# Side-chain swaps in a minibinder for terephthalate 1,2-dioxygenase

The target is terephthalate 1,2-dioxygenase from Gammaproteobacteria.

Target sequence: MNQTQRERIEALYADYVAAIDEDRLEEWPAFFKEHCLYRITNRRDFDRGLKHGAMWANSLGMLKDRISALREANIYEDHTYRHITSAFRVLESNEQEAWVNANFLVIRTMQNGDMSLFAAGTYQDHIVFEGNDTYLAERIVICDSQKLDTLLAIPL

Starting binder: GKEEKEFRKKIAKVLKKALNSGESLSKTVRVGDLFAFIPVVVEDNEDNDDLIFRVDINIWYEEDGEKKHTAITKVAESKKEFKKFIKKVQ

Backbone model:
């Protein structure tokens, strides 16, 4: 992987978490390809090859629909979220794409100031470089916990 | 109650649209204080020339003045299995 590709992935990750954490959720789907995969699962299910209990979307339209539904359900507005992402590891790359992993933490701060660990785990990402643009073709979010709280509504 | 039965019928209608089209879709459903977001991912099942339906029914409701959330998930590996699931939702 060349240094320019590495810098583009770093910018993608920084912009991605900023959009979510700064409550610009309508910008989130645009980080993905038109035909994509976004999946939330847990470590146990992922390691066993189990695909049940996961949140799935396979298109930009489905991601947009999810954000619209979250706004309508109004479950999101009274908390602050903070994503922290580790340096990514390159598993494989070429001039057009990369497969990378990174660790993540998400902290939730309640309106009363209480802070808690909302989610922690690993991203498995497939990234595509198209001209000057960088996209997620695939993000598999592998949460360490099996509890349903990690299936609550915000993008990870 | 009447609202719950209407809600289940509307959810089933969304699932039937995915079954009949064979294409991925997502929809919302609202009846009173019951709200659902229903993404359905449809993909080819190369093992048996059928379809795989991945369903994640997210439901929000109120109980004792408090907003609550639950989810119903299903992976159906054929149209027949998905039809059976739809009947259970109704």

All structures and effects on binding described here are computed, not measured.

## Round 1: F37P

Binder Phe37, in the second strand, lies against the target's helical residues Asp65, Arg66 and Ala69. Once F37P is in the sequence, predicted affinity is far lower, and the starting design remains the baseline. The model finds no reliable placement for the variant. Proline removes both the aromatic ring and a backbone NH, so it probably costs helix contact and may also distort the strand.

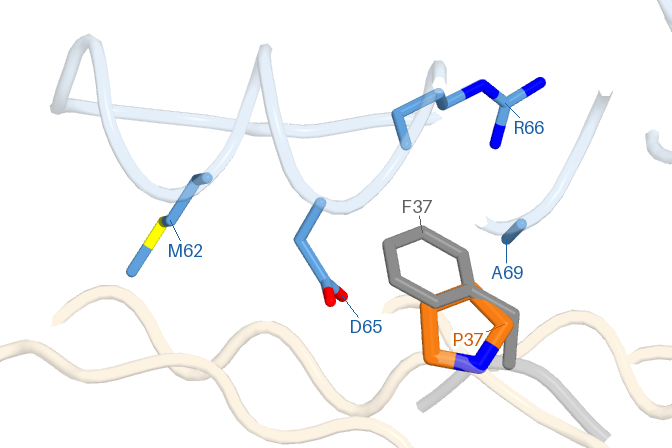
F37P near target Met62, Asp65, Arg66 and Ala69, with the old side chain in gray, the new one in orange and target residues in blue. Here and below, any dashes link polar atoms that lie close in one sampled model; the text follows the consensus of the predictions, so the two can differ.

## Round 2: S26V

Binder Ser26, in the first strand, rests against target Asp65 and hydrogen-bonds to it. With S26V, the modelled association with the target seems to deteriorate, and the swap is dropped. Valine still touches Asp65 but has no hydroxyl to offer its carboxylate. Binder Ser24 and Val41 also lose contact with target Asn58, suggesting that the serine helps seat this edge of the binder.

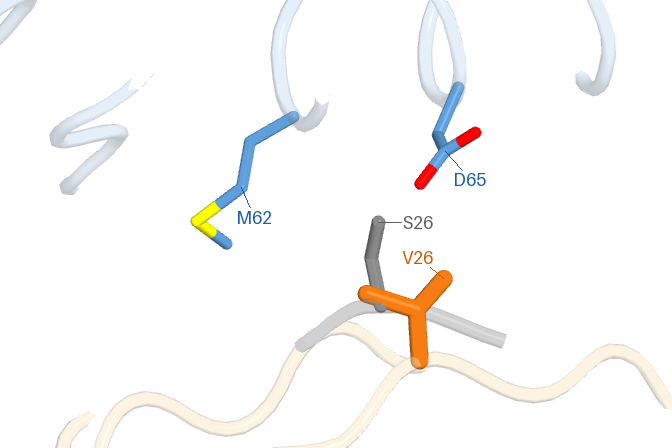
S26V beside target Met62 and Asp65.

## Round 3: F35Y

Binder Phe35, in the second strand, covers target Ala69, Glu72 and Ala73. The F35Y variant is expected to bind more weakly than the baseline and is not kept. Tyrosine preserves these contacts and adds a hydrogen bond to Glu72, while binder His69 gains one to the backbone of target Asp149. The contacts do not explain the decline, although the cost of taking a hydroxyl out of water may contribute.

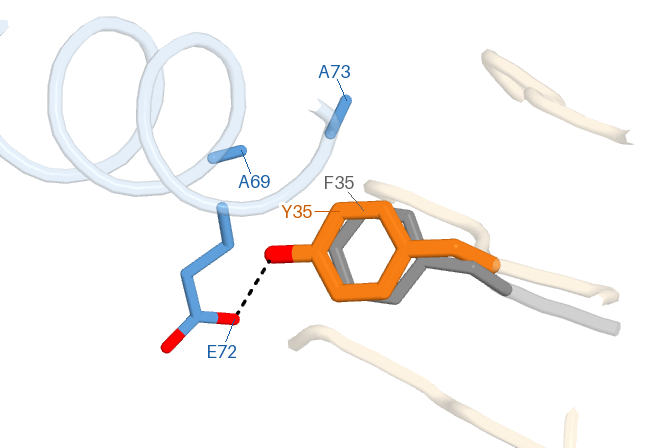
F35Y with target Ala69, Glu72 and Ala73.

## Round 4: F37D

This swap puts aspartate in place of the binder ring that meets target Asp65, Arg66 and Ala69. The F37D variant's predicted affinity falls sharply, and the baseline stands. No dependable model of the complex emerges. Aspartate suits Arg66 in charge, but it covers little surface and may repel Asp65. Together with the proline result, this points to a need for the ring itself.

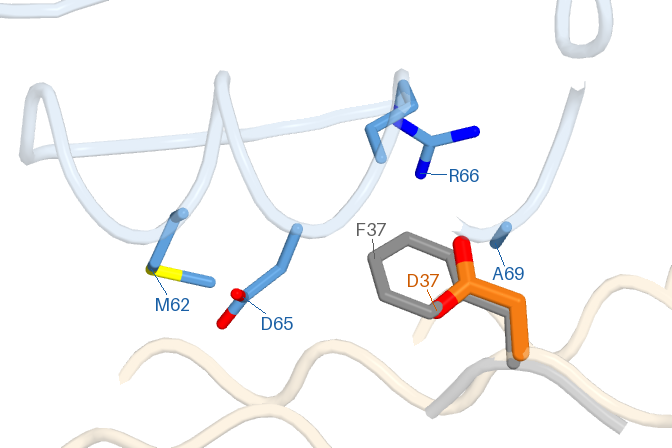
F37D near target Met62, Asp65, Arg66 and Ala69.

## Round 5: L25V

Binder Leu25, in the first strand, only grazes target Met62. Once L25V is in the sequence, computed affinity is essentially unchanged, and the baseline keeps leucine. Valine makes no persistent target contact, while binder Trp60 picks up target Leu70. Position 25 appears to contribute little directly to the interface.

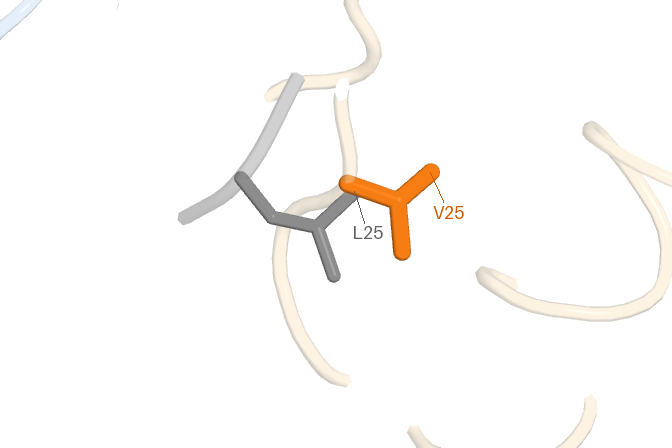
L25V, with no target residue close enough to be drawn.

## Round 6: T28D, F37L and K67Q

Binder Thr28 brushes target Ala69 and Glu72, Phe37 sits on Asp65, Arg66 and Ala69, and the binder's Lys67 lightly meets target Ala73 and Asn74. With T28D, F37L and K67Q, the modelled association seems to deteriorate severely, and none is retained. The binder's position on the target becomes uncertain. Losing the ring would fit the earlier results at position 37, but the new aspartate may also repel target Glu72, and the effects cannot be separated.

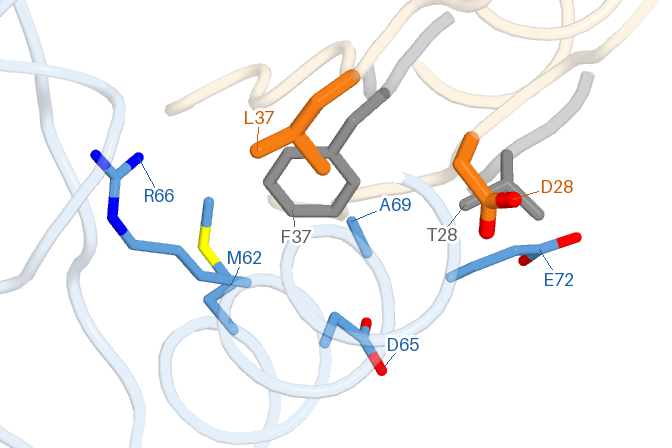
F37L and T28D near target Met62, Asp65, Arg66, Ala69 and Glu72.

## Round 7: R54M, D56N and T73N

In the binder's third strand, Arg54 contacts target Trp56 and lies close to the like-charged Lys51, while Asp56 just reaches target Met55. Binder Thr73, in the fourth strand, rests on target Gly53. The variant carrying R54M, D56N and T73N is predicted to bind more strongly than the baseline and replaces it.

Binder Met54 keeps the Trp56 contact without setting a positive charge beside Lys51. Binder Asn56 hydrogen-bonds to the backbone of target Gly53, Ala54 and Trp56 and lies against Met55, whereas Asn73 only skims Gly53 and Ala54. Binder Ile52 and Val75 now reach target Lys51, and Ser26 loses its packing against Asp65 but keeps the hydrogen bond.

Relief of charge repulsion is one plausible cause. Another is that an amide, unlike a carboxylate, can both donate and accept hydrogen bonds along an exposed backbone. No single swap can be credited.

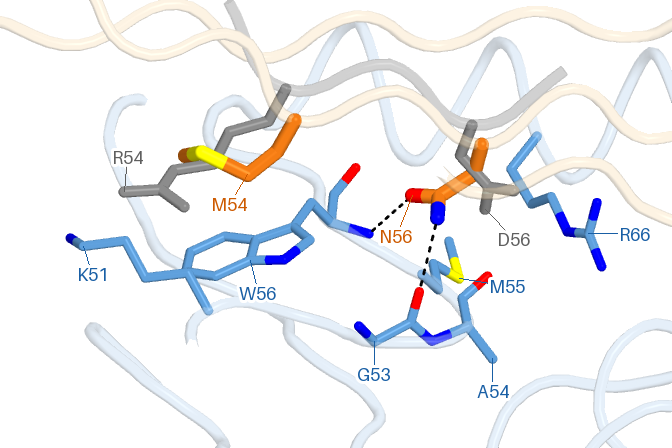
D56N and R54M with target Lys51, Gly53, Ala54, Met55, Trp56 and Arg66.

## Round 8: E43Y

Binder Glu43, in the second strand, makes slight contact with target Lys51 and Trp56. The E43Y variant's computed affinity decreases, so glutamate stays. Tyrosine merely brushes Lys51, and binder Val75 loses its contact with that lysine. The rigid ring may unsettle the local packing without adding a useful contact of its own.

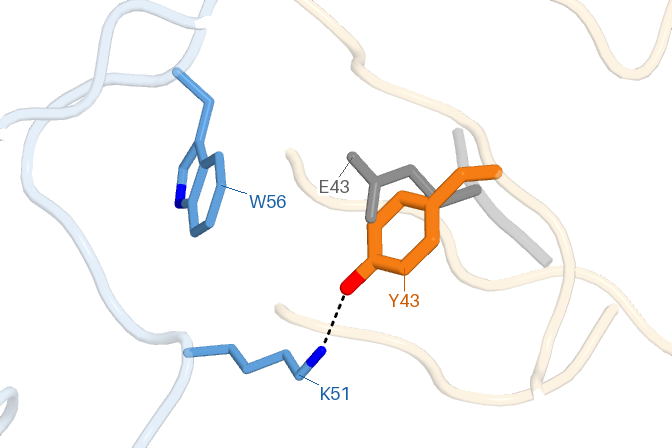
E43Y near target Lys51 and Trp56.

## Round 9: T28R, F37D and N56W

Binder Thr28 sits at the fringe of target Ala69 and Glu72, and Phe37 covers Asp65, Arg66 and Ala69. Binder Asn56 bonds to the target backbone at Gly53, Ala54 and Trp56 and touches Met55. Once T28R, F37D and N56W are in the sequence, predicted affinity is much lower, and all are discarded.

Binder Arg28 forms a salt bridge with target Glu72, bonds to the Ser68 backbone and contacts Ser68 and Ala69. Binder Asp37 pairs with Arg66 and touches Ala69, and binder Pro39 also meets Arg66. The new tryptophan lies against target Trp56, Leu148 and Leu152. These gains apparently cannot replace the phenylalanine ring and the asparagine's backbone bonds, though each swap's share is unknown.

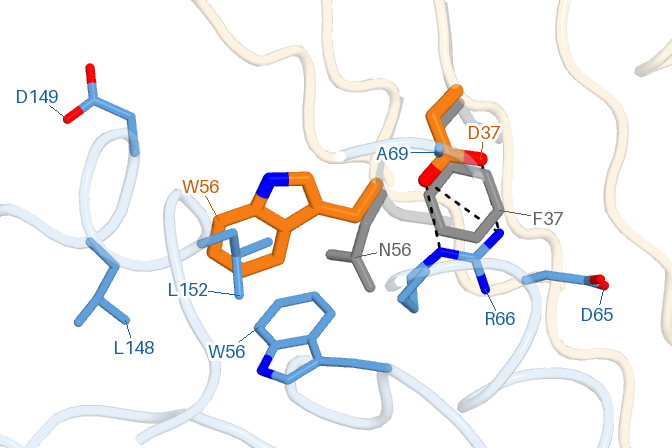
N56W and F37D with target Trp56, Asp65, Arg66, Ala69, Leu148 and Leu152.

## Round 10: S26V

This swap is now made on the round 7 baseline, where binder Ser26 still hydrogen-bonds to target Asp65. With S26V, the predicted association seems to deteriorate greatly, and serine is kept. Valine contacts target Met62 and Asp65 but cannot make the hydrogen bond. A loss in both backgrounds suggests that the hydroxyl matters more than added nonpolar surface.

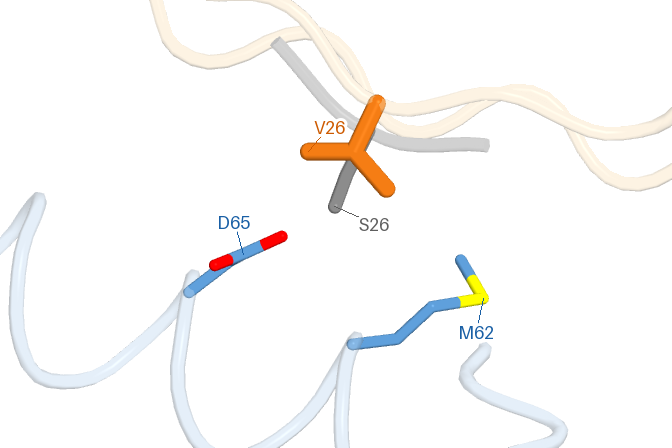
S26V on the round 7 baseline, beside target Met62 and Asp65.

## Round 11: E43R

Arginine replaces binder Glu43, which lies at the margin of target Lys51 and Trp56. The E43R variant is expected to bind on par with the baseline and is not adopted. Arginine only grazes Trp56. Since charge reversal is tolerated, the tyrosine result more likely reflects shape or rigidity than the loss of a negative charge.

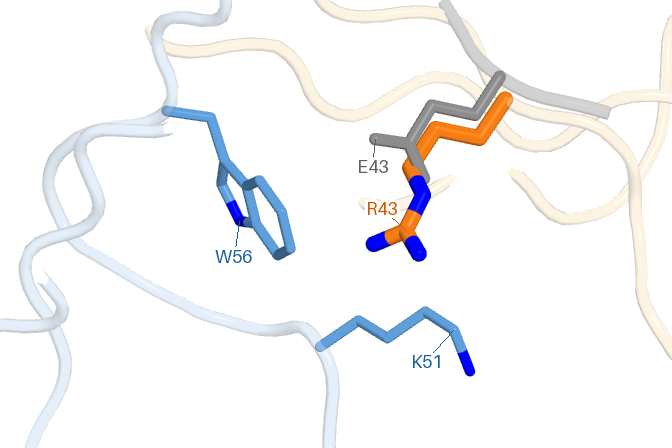
E43R near target Lys51 and Trp56.

## Round 12: I52D

Binder Ile52, in the third strand, leans against target Lys51. The I52D variant's predicted affinity increases, and it becomes the baseline. Aspartate forms a salt bridge with Lys51, and a complementary charge probably suits this loop lysine better than a hydrocarbon does. Because the swap is made alone, the gain can be assigned to it.

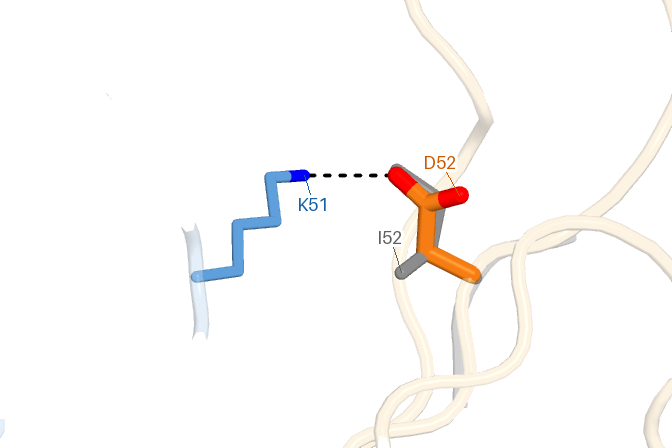
I52D beside target Lys51.

## Round 13: A71P

Binder Ala71, in the fourth strand, has marginal contact with target Thr150. Once A71P is in the sequence, modelled affinity is about the same, and the baseline retains alanine. Proline settles against target Asp149. This peripheral site seems to accommodate a residue that was not tolerated at binder position 37.

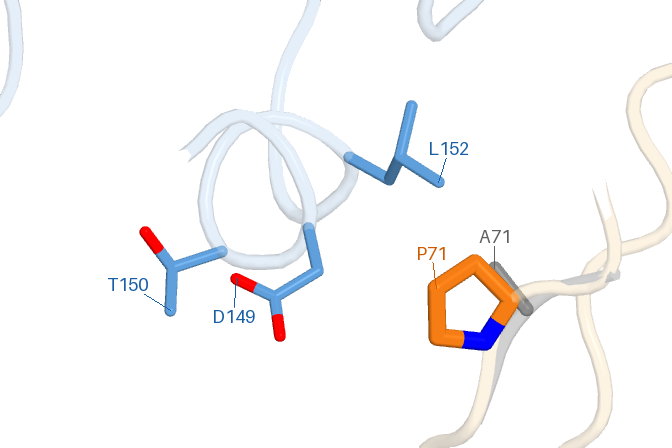
A71P near target Asp149, Thr150 and Leu152.

## Round 14: V41L

Binder Val41, in the second strand, nestles against target Trp56, Ala57, Asn58 and Met62. With V41L, the computed association seems to deteriorate sharply, and valine stays. Leucine keeps Trp56 and Asn58 but loses Ala57 and Met62. Binder Ser26 also loses a contact with Met62, while Thr28 gains one with Ala69. The longer side chain probably fits this site poorly and shifts the binder, despite being similarly hydrophobic.

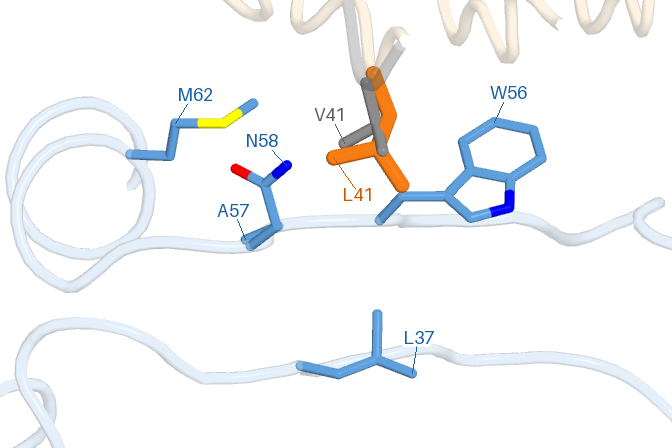
V41L with target Trp56, Ala57, Asn58 and Met62.

## Round 15: S24D, V40I and N56V

Binder Ser24, in a loop, hydrogen-bonds to target Asn58, and Val40 skims Met62. In this baseline, binder Asn56 bonds to the backbone of target Gly53 and Trp56 and contacts Ala54 and Met55. The variant with S24D, V40I and N56V is predicted to bind far more weakly than the baseline and is set aside.

Binder Asp24 preserves the Asn58 bond, and Ile40 remains peripheral. Binder Val56 keeps only the Ala54 contact, and Trp60 loses target Leu70. The missing backbone bonds are the likeliest cause, consistent with round 9, but neither round isolates position 56.

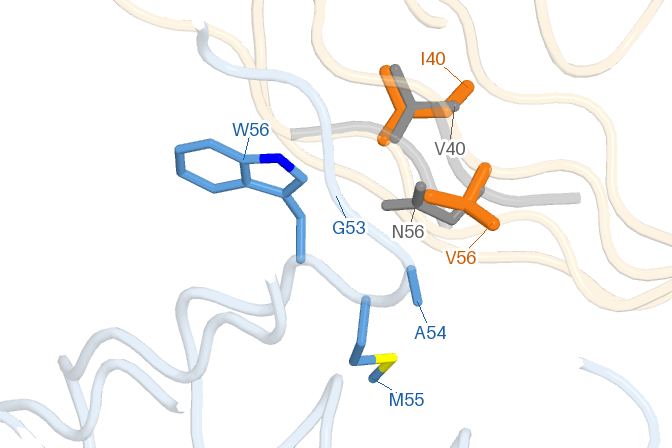
N56V and V40I with target Gly53, Ala54, Met55 and Trp56.

## The resulting design

The best design is the round 12 baseline, which carries I52D, R54M, D56N and T73N. It is predicted to bind far better than the start, and its interface is modelled with confidence.

Final binder: GKEEKEFRKKIAKVLKKALNSGESLSKTVRVGDLFAFIPVVVEDNEDNDDLDFMVNINIWYEEDGEKKHTAINKVAESKKEFKKFIKKVQ

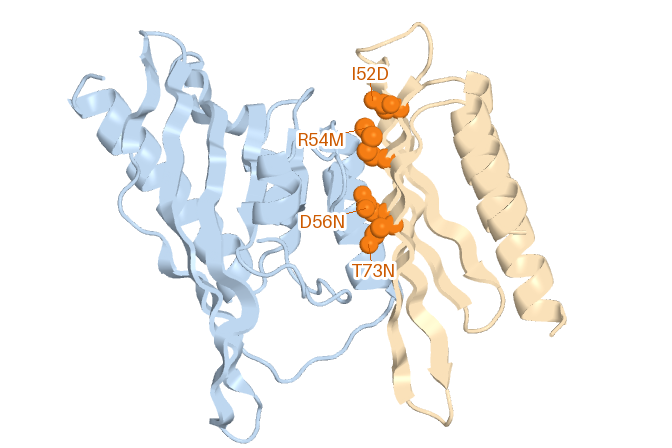
The final complex, with the target in pale blue, the binder in pale orange and side chains that differ from the start as orange spheres.

## What the predictions favor

Along the target helix, the predictions favor phenylalanine at binder positions 35 and 37, covering the stretch from Asp65 to Ala73. Every variant lacking Phe37 fares much worse, even with new salt bridges, and tyrosine at 35 is also a loss. Binder position 26 is best served by serine's hydroxyl facing target Asp65, and position 41 by a compact valine between target Trp56 and Met62. Valine at 26 and leucine at 41 are best avoided.

Near target Lys51, the predictions favor aspartate at binder position 52. They also favor, as part of a combined change, uncharged methionine at 54 against target Trp56 and asparagine at 56 bonding to the target backbone. Variants with a hydrophobic residue at 56 do poorly, though always alongside other swaps. Binder Glu43 also pairs with Lys51 in the final model, but arginine was tolerated there in an earlier baseline, whereas tyrosine was not. Binder positions 25 and 71 accept the swaps tried without predicted benefit.

Other binder contacts in the final model are not tested individually: Ser24 with target Asn58, Arg30 with Glu72, Trp60 with Leu70, Ala73 and Ile75, Lys67 with the Asn74 backbone, His69 with Thr150 and Leu151, and Val75 with Lys51 and His52. Overall, the predictions favor aromatic cover on the helix, a close fit beside target Trp56, and polar groups matched to Asp65, Lys51 and the exposed backbone.